# Editing a minibinder against an archaeal NYN domain

Target, an archaeal NYN domain-containing protein (possibly just one domain of it): MSNRAAVFIDGAYLTKILDVDFGKPKIDLARFSDILCSDYERLRTYYYNCMPYQSCPPTEEERRRFASMDKFVYTLRKLPRFEVKLGRLGCVGGEFIQKRVDIALAADLVRLSCGRMIQKAVIVTGDSDFLPAIEAAKEAGVLVTLYYSQSSIHDELLSAVDESAVMDQELISQVTR

Starting design, a helical minibinder of 66 residues: MDIVDRVLDAFLSNYLGLSGEELREKKRREKAGILSYLREMGIDVEAFSPDPLMAVLIVAYRKSQR

A model of the two together, with the target as the first chain:
């Protein structure tokens, strides 16, 4: 069987880390994904996020943020071996809908791992709520690698994965446009 | 009956400690919402064996409590 990896990106986490730790760089997510897979063949990257909040009617700033994210998502969906999964957010929606996107990540991780479609799972998140899905992937024989920032990480998550690496300036510089 | 019902029963009884009517009512509320959401995300729950599906449900529960 080939050495195939999948990349699972918690989009809100990555955005927060880039904004807080790296000065809001614009990054090439395809190159980022390929670097994260190392010498494994990248089967696919999964990117999970929600569209920005909009009030009724939306403010001008909310419209700009939404249009910007919409353009970004459109660009990502054209990339080969990229899937974008967006949580639905209505005018009365909120925090709960955003949390449901994380369920999609967990389900995809478990599906690919237990279906023996990958040999490596690369996960970009700091959230220990994924532990049950990570344990299921490991039980299926998949190597689980975590990329994270020291500024936002739970120790329990670090202890659960097979490998971890800090997203540092060297990595971000390689993928900054 | 179906695999989702069996997994939900086990989750609600073993993880949450529910039984009887309380369990059945909670299952009715949770099952519909979970299935609707997973379908919207394109996830086929029928493709999962019980242990993997349980892991997904526990993640969903932990997220709902925050």

The site combined a largely nonpolar surface, formed by the target's Ile103, Ala106, Ala107, Val110, Cys114, Phe130 and Pro132, with an acidic patch formed by its Asp102, Asp127 and Asp129. The starting binder laid its third helix across both, with further contacts from its second helix and the connecting loop.

All structures here were computed, and every verdict on binding came from a prediction rather than a measurement. Residues numbered up to 66 belong to the binder, and all higher numbers to the target.

## 1. Lys63→Trp

Lys63, in the binder's third helix, packed against the target's Asp102 and Asp129 and formed salt bridges with these and Asp127. With tryptophan in its place, the mutant was predicted to bind worse than the starting design. No reliable pose emerged. A bulky, neutral ring probably made a poor substitute for a flexible, positive side chain among carboxylates. The edit was dropped.

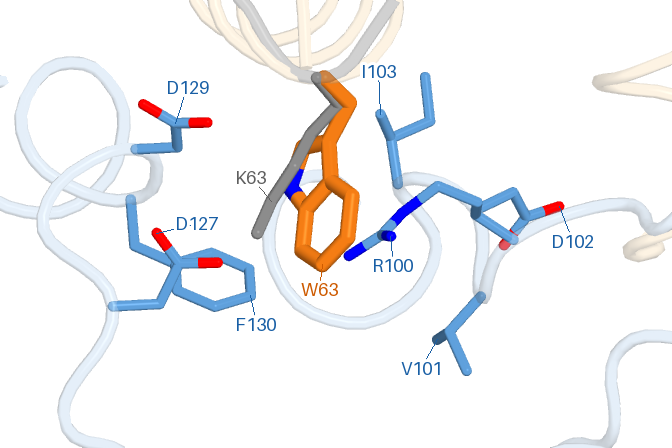
Lys63→Trp near the target's Asp102, Asp127 and Asp129, with the old side chain in gray, the new one in orange and target residues in blue. Throughout, dashed lines are the polar contacts of just the one model drawn; the text follows the consensus of the predictions, so the two can differ.

## 2. Ala60→Lys

Ala60, about a turn earlier in the same helix, rested on the target's Ile103. The lysine mutant was predicted to bind far worse and was discarded. It could not be placed on the target with confidence. Although acidic residues lay nearby, this position faced a hydrocarbon side chain, and there may have been too little room for a long, charged replacement.

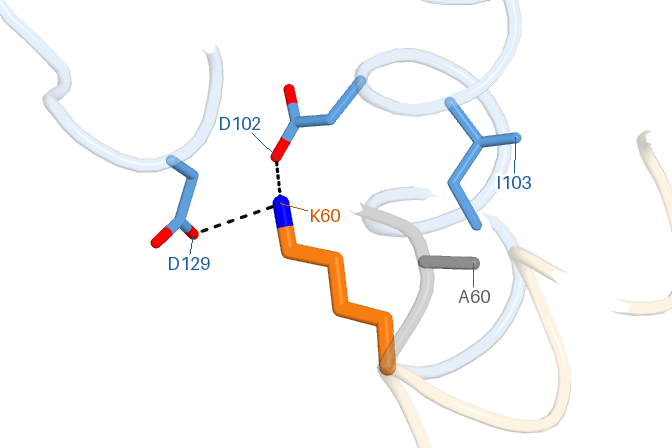
Ala60→Lys beside the target's Asp102, Ile103 and Asp129.

## 3. Lys63→Glu

This edit reversed the charge of the lysine paired with the target's Asp102, Asp127 and Asp129. Predicted binding was worse, and the starting design stayed in place. The pose was again uncertain. Glutamate would be expected to repel the aspartates, but since neutral tryptophan also did poorly, loss of the positive charge was the simplest explanation for both results.

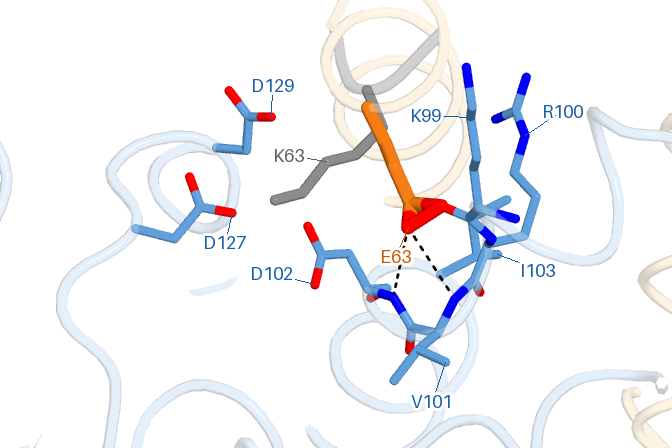
Lys63→Glu with the target's Asp102, Asp127, Asp129 and neighbouring residues.

## 4. Ile43→Thr + Phe48→Tyr

Both residues lay in the loop before the binder's third helix. Ile43 touched the target's Ala107, while Phe48 covered Ala107, Val110 and Arg111. The double mutant was predicted to bind worse, so neither edit was kept. The model gave no dependable pose. Each edit brought a hydroxyl group to a mostly nonpolar contact, where shedding water could be costly, but their effects could not be separated.

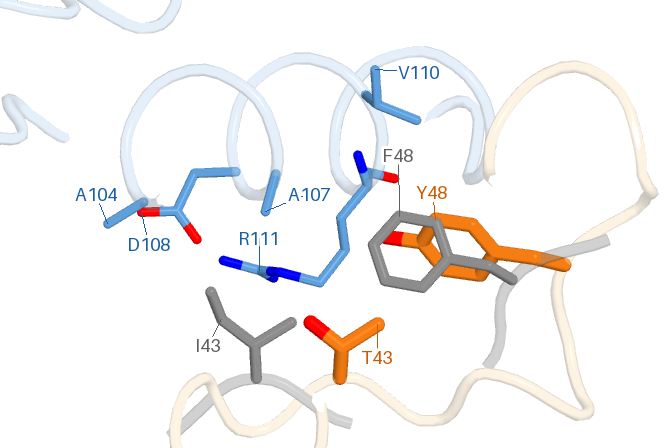
Ile43→Thr + Phe48→Tyr near the target's Ala107, Val110 and Arg111.

## 5. Leu38→Met

Leu38, in the binder's second helix, only grazed the target's Ile103. The methionine mutant was predicted to bind better and became the best design so far. Met38 itself had no persistent contact with the target, so direct packing did not explain the gain. The more flexible side chain may have changed how the binder's helices settled together. In this design the binder also lay against the target's Gly94 to Ile97 segment.

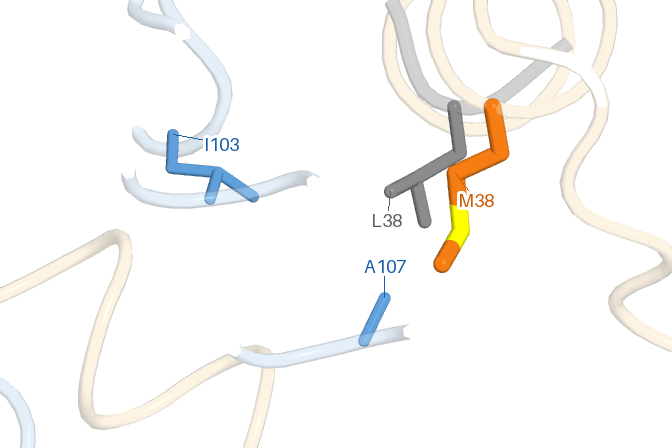
Leu38→Met with the target's Ile103 and Ala107.

## 6. Ile3→Arg + Glu30→Ile

Ile3, in the first helix, had no regular contact with the target. Glu30, in the second, packed on the target's Gly94, Glu95 and Phe96 and hydrogen-bonded to the backbone of Glu95 and Phe96, though this put its charge near that of Glu95. The mutant was predicted to bind about as well as the best design so far and was not adopted.

Neither new side chain held a contact. The binder's Met38 picked up Ile103 and its Lys63 reached Lys99, while Ile34, Tyr37 and Met41 lost their packing on Ile97, Ile103 and Ala104, respectively. Relief of charge repulsion may have offset the lost hydrogen bonds, although the paired edits left this uncertain.

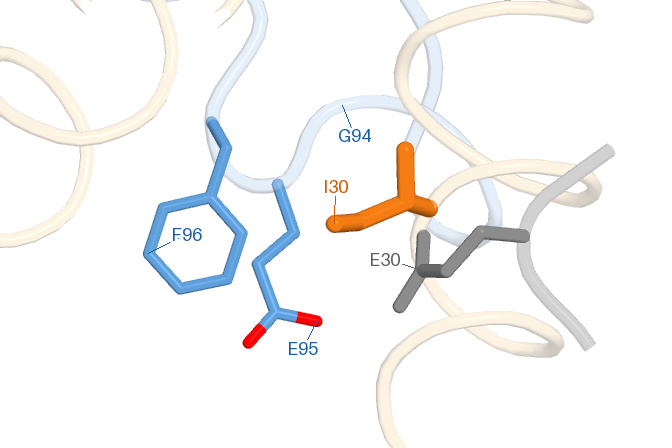
Glu30→Ile beside the target's Gly94, Glu95 and Phe96.

## 7. Phe11→Met

Phe11, in the binder's first helix, packed against the target's Phe96. Changing it to methionine gave a mutant predicted to bind far worse, and the edit was rejected. No convincing pose was found. Methionine is also hydrophobic, so the result suggested that the shape and rigidity of the phenyl ring mattered.

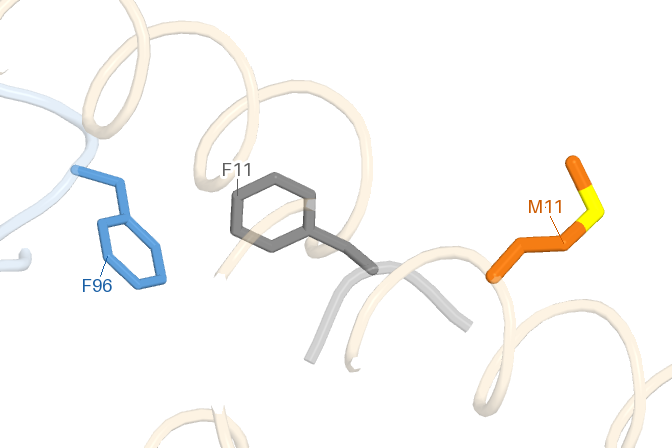
Phe11→Met and the target's Phe96, with the mutant laid onto the earlier design's pose.

## 8. Tyr61→Glu

Tyr61 touched the target's Phe96 from the third helix. The glutamate mutant was predicted to bind far worse than the best design so far and was set aside. Glu61 made no lasting contact. The binder's Phe11 also left Phe96, its Lys26 lost a salt bridge to Glu95, and its Glu30 no longer packed on Gly94. Exchanging an aromatic ring for a carboxylate seemed to loosen this whole part of the interface.

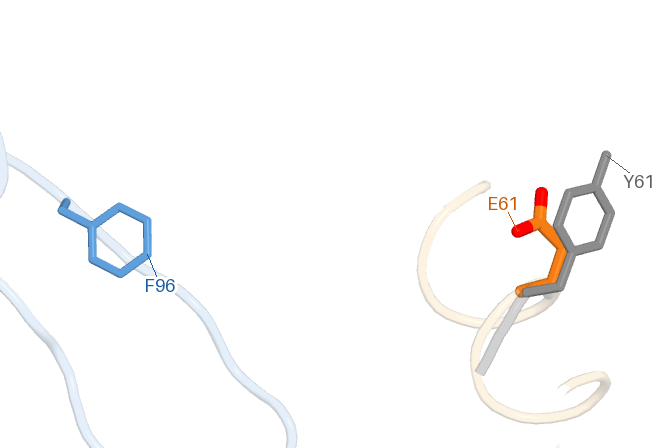
Tyr61→Glu near the target's Phe96.

## 9. Leu16→Pro

Leu16, in the first helix, was another partner of the target's Phe96. With proline there, the mutant was predicted to bind worse, and it was not retained. The pose shifted and Pro16 lay clear of the target. The binder's Ile43 gained a contact with Ile103, but the Phe11–Phe96, Lys26–Glu95 and Glu30–Gly94 contacts disappeared. Proline lacks both leucine's reach and a backbone amide hydrogen, so it may have spoiled the packing and strained the helix.

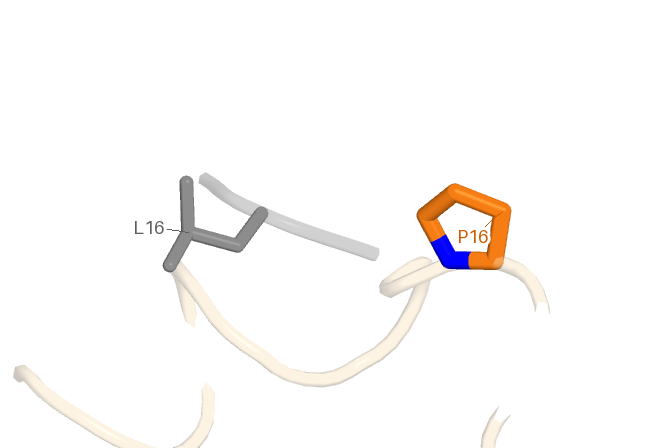
Leu16→Pro, with the old binder laid onto the new pose and no target residue close enough to be drawn.

## 10. Gly33→Glu

Gly33, in the second helix, just brushed the target's Gly93 and Gly94. Predicted binding was far worse with glutamate, so glycine stayed. The mutant had no trustworthy pose. A faint contact need not mean spare room: the absence of a side chain may have let the helix approach the target's loop. The nearby negative charge of the target's Glu95 could have added to the cost.

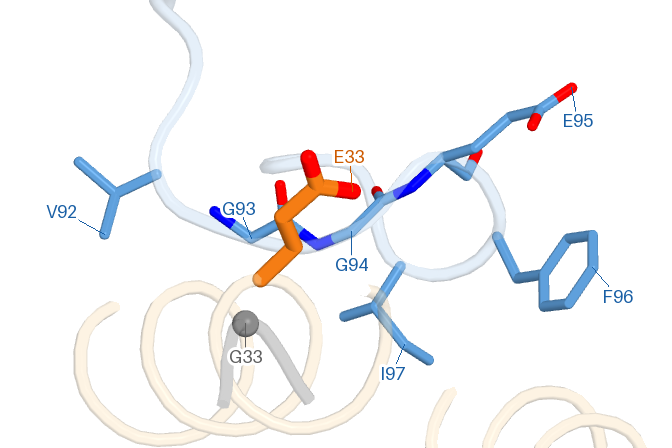
Gly33→Glu beside the target's Val92 to Ile97, with the mutant laid onto the earlier design's pose.

## 11. Ala60→Phe

In the best design so far, Ala60 touched the target's Phe96 and Ile97 as well as Ile103. The phenylalanine mutant was predicted to bind worse and was discarded. Phe60 kept only Ile103. The binder's Met41 reached Val101, and its Ile43 and Val56 reached Ile103, but Phe11, Lys26 and Glu30 lost their contacts with Phe96, Glu95 and Gly94, respectively. Since both a charged and a nonpolar large residue had done poorly here, size was the likely constraint.

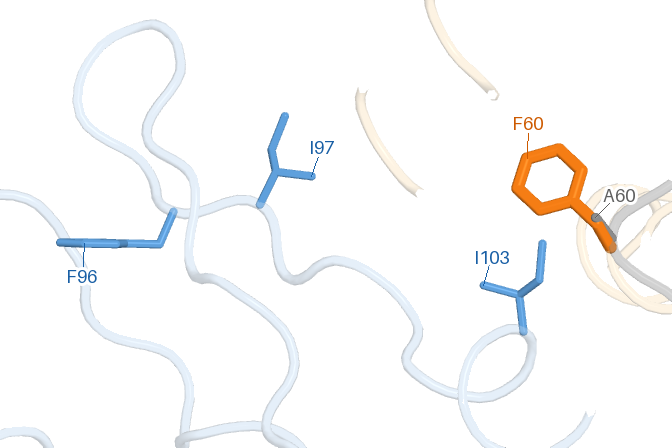
Ala60→Phe among the target's Phe96, Ile97 and Ile103.

## 12. Ser64→Leu

Ser64, late in the third helix, lay against the target's Phe96. Leucine at this position was predicted to make binding worse, and the edit went no further. Leu64 formed no stable contact. The binder's Ile43 gained Ile103, while the Phe11–Phe96, Lys26–Glu95 and Glu30–Gly94 contacts were again lost. The larger side chain may have crowded the space that the target's ring occupied.

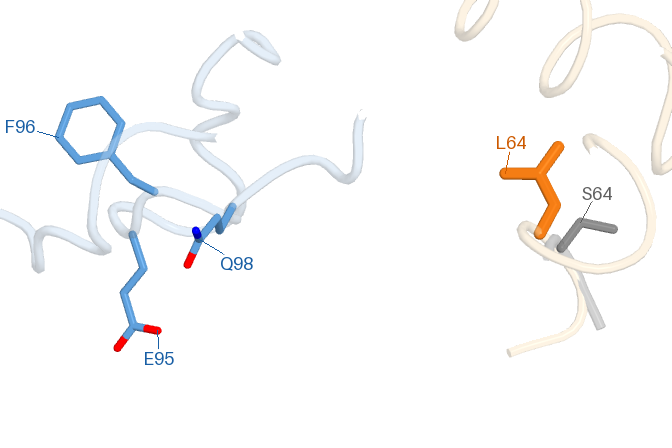
Ser64→Leu near the target's Glu95, Phe96 and Gln98.

## 13. Pro52→Glu

Pro52, near the start of the third helix, packed on the target's Val110 and Cys114. This mutant was predicted to bind better and took over as the best design so far, carrying Met38 with it. Glu52 touched the same residues and formed no new salt bridge, so the contacts did not account for the gain. Its methylene groups could have preserved the packing while its negative charge suited the helix's amino-terminal end.

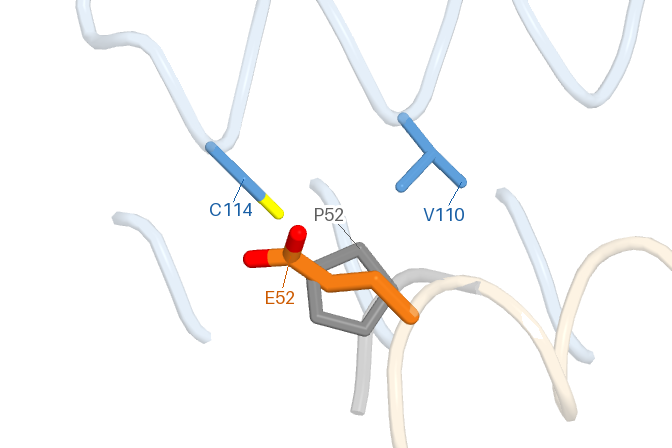
Pro52→Glu against the target's Val110 and Cys114.

## 14. Phe48→Asn

This edit replaced the loop phenylalanine that covered the target's Ala107, Val110 and Arg111. The mutant was predicted to bind far worse, and Phe48 was retained. No pose could be assigned with confidence. A small polar amide probably could not cover the same nonpolar surface. The earlier tyrosine mutant was consistent with a dislike of polar groups here, but this edit tested the position alone.

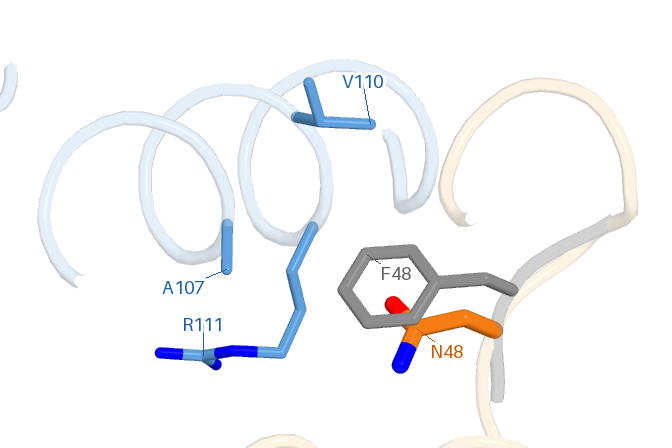
Phe48→Asn facing the target's Ala107, Val110 and Arg111.

## 15. Leu16→Phe

The leucine that packed on the target's Phe96 was next exchanged for an aromatic residue. The result was a mutant predicted to bind far worse, which was dropped. The pose moved, and Phe16 did not stay in touch with the target. The binder's Phe11 lost Phe96, and its Glu30 lost both the packing on Gly94 and the hydrogen bond to the Glu95 backbone. Together with the proline result, this suggested a need for leucine's particular size and shape.

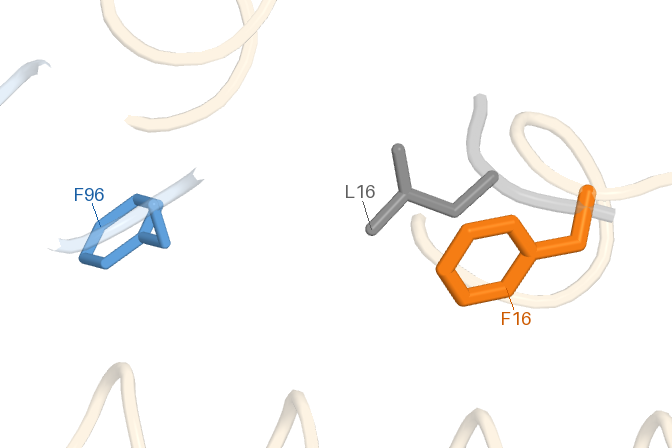
Leu16→Phe near the target's Phe96.

## 16. Phe11→Trp

Here the binder's phenyl ring that met the target's Phe96 was enlarged to an indole. The mutant was predicted to bind worse than the best design so far and was not kept. Trp11 had no consistent contact with the target, and the binder's Leu16 and Ala60 also parted from Phe96. Neither flexible methionine nor bulky tryptophan had matched phenylalanine, which pointed to a close steric fit.

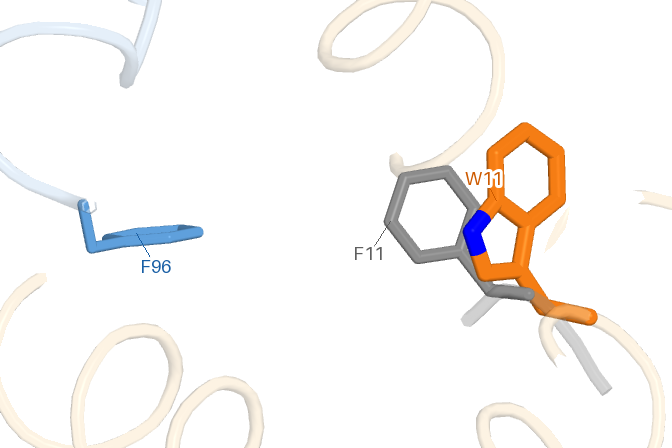
Phe11→Trp with the target's Phe96.

## 17. Met41→Asn + Val56→Ile

Met41, in the second helix, packed on the target's Ala104, and Val56, in the third, on Ala107 and Val110. The double mutant was predicted to bind better, and both edits entered the best design so far.

Asn41 hydrogen-bonded to the backbone of the target's Arg88. Ile56 kept the valine's contacts and extended to Ile103. Elsewhere, the binder's Arg62 gained a salt bridge with Glu156, and its Ile34 lost contact with Ile97. Either the new hydrogen bond or the fuller nonpolar packing could have helped, and neither edit was tested alone.

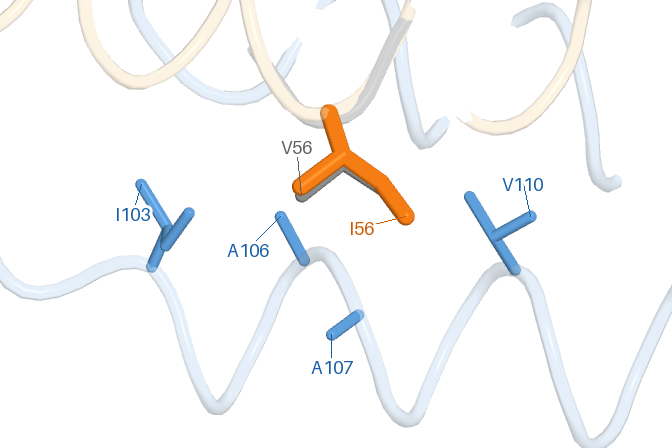
Val56→Ile among the target's Ile103, Ala106, Ala107 and Val110.

## 18. Glu52→Arg + Ser64→Glu

These edits lay at opposite ends of the third helix, where Glu52 touched the target's Val110 and Cys114 and Ser64 touched Phe96. The mutant was predicted to bind far worse, and both edits were rejected. Its pose was unresolved. Arginine may have suited the start of the helix poorly, and glutamate, like leucine before it, may have been too large beside Phe96. The loss could not be assigned to either.

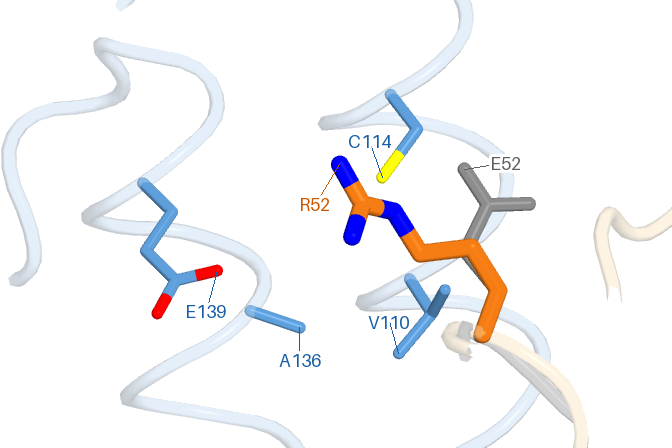
Glu52→Arg near the target's Val110, Cys114, Ala136 and Glu139.

## The final design and its interface

The best design overall was mutant 17, which carried Leu38→Met + Met41→Asn + Pro52→Glu + Val56→Ile. It was predicted to bind far better than the starting design, with a confidently modelled interface.

Final sequence: MDIVDRVLDAFLSNYLGLSGEELREKKRREKAGILSYMRENGIDVEAFSPDELMAILIVAYRKSQR

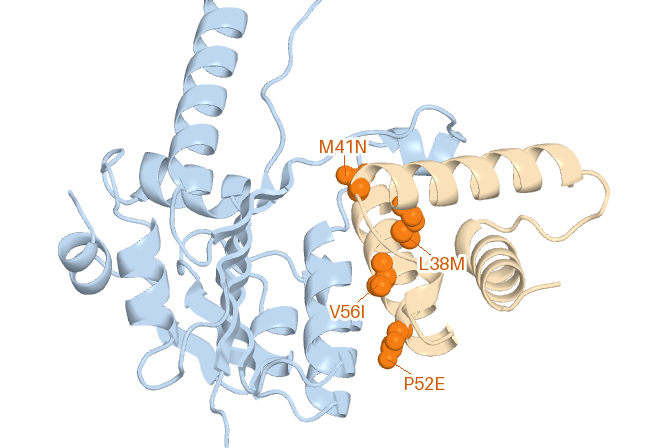
The final complex, with the target in pale blue, the binder in pale orange and the side chains that differ from the start as orange spheres.

The predictions favored a close fit around the target's Phe96, supplied by the binder's Phe11, Leu16, Ile34, Ala60 and Ser64. Positions 60 and 64 appeared to need small side chains, and glycine was preferred to glutamate at 33. Tyrosine was likewise preferred to glutamate at 61, although it was not among the final design's contacts.

Over the target's Ile103, Ala107, Val110 and Pro132, the predictions favored nonpolar cover, with Phe48 the best supported example, joined by Ile43, Ile56 and Val59. At the acidic patch they favored positive charge: Lys63 was tested directly, and Arg62 and Arg66 also formed modelled salt bridges. Methionine at 38, glutamate at 52 and the pairing of Asn41 with Ile56 all improved predicted binding, for less certain reasons.

The changes to avoid, by these predictions, were added bulk or altered shape around the target's Phe96, polar replacements for the binder's Phe48, and loss of the positive charge facing the target's aspartates.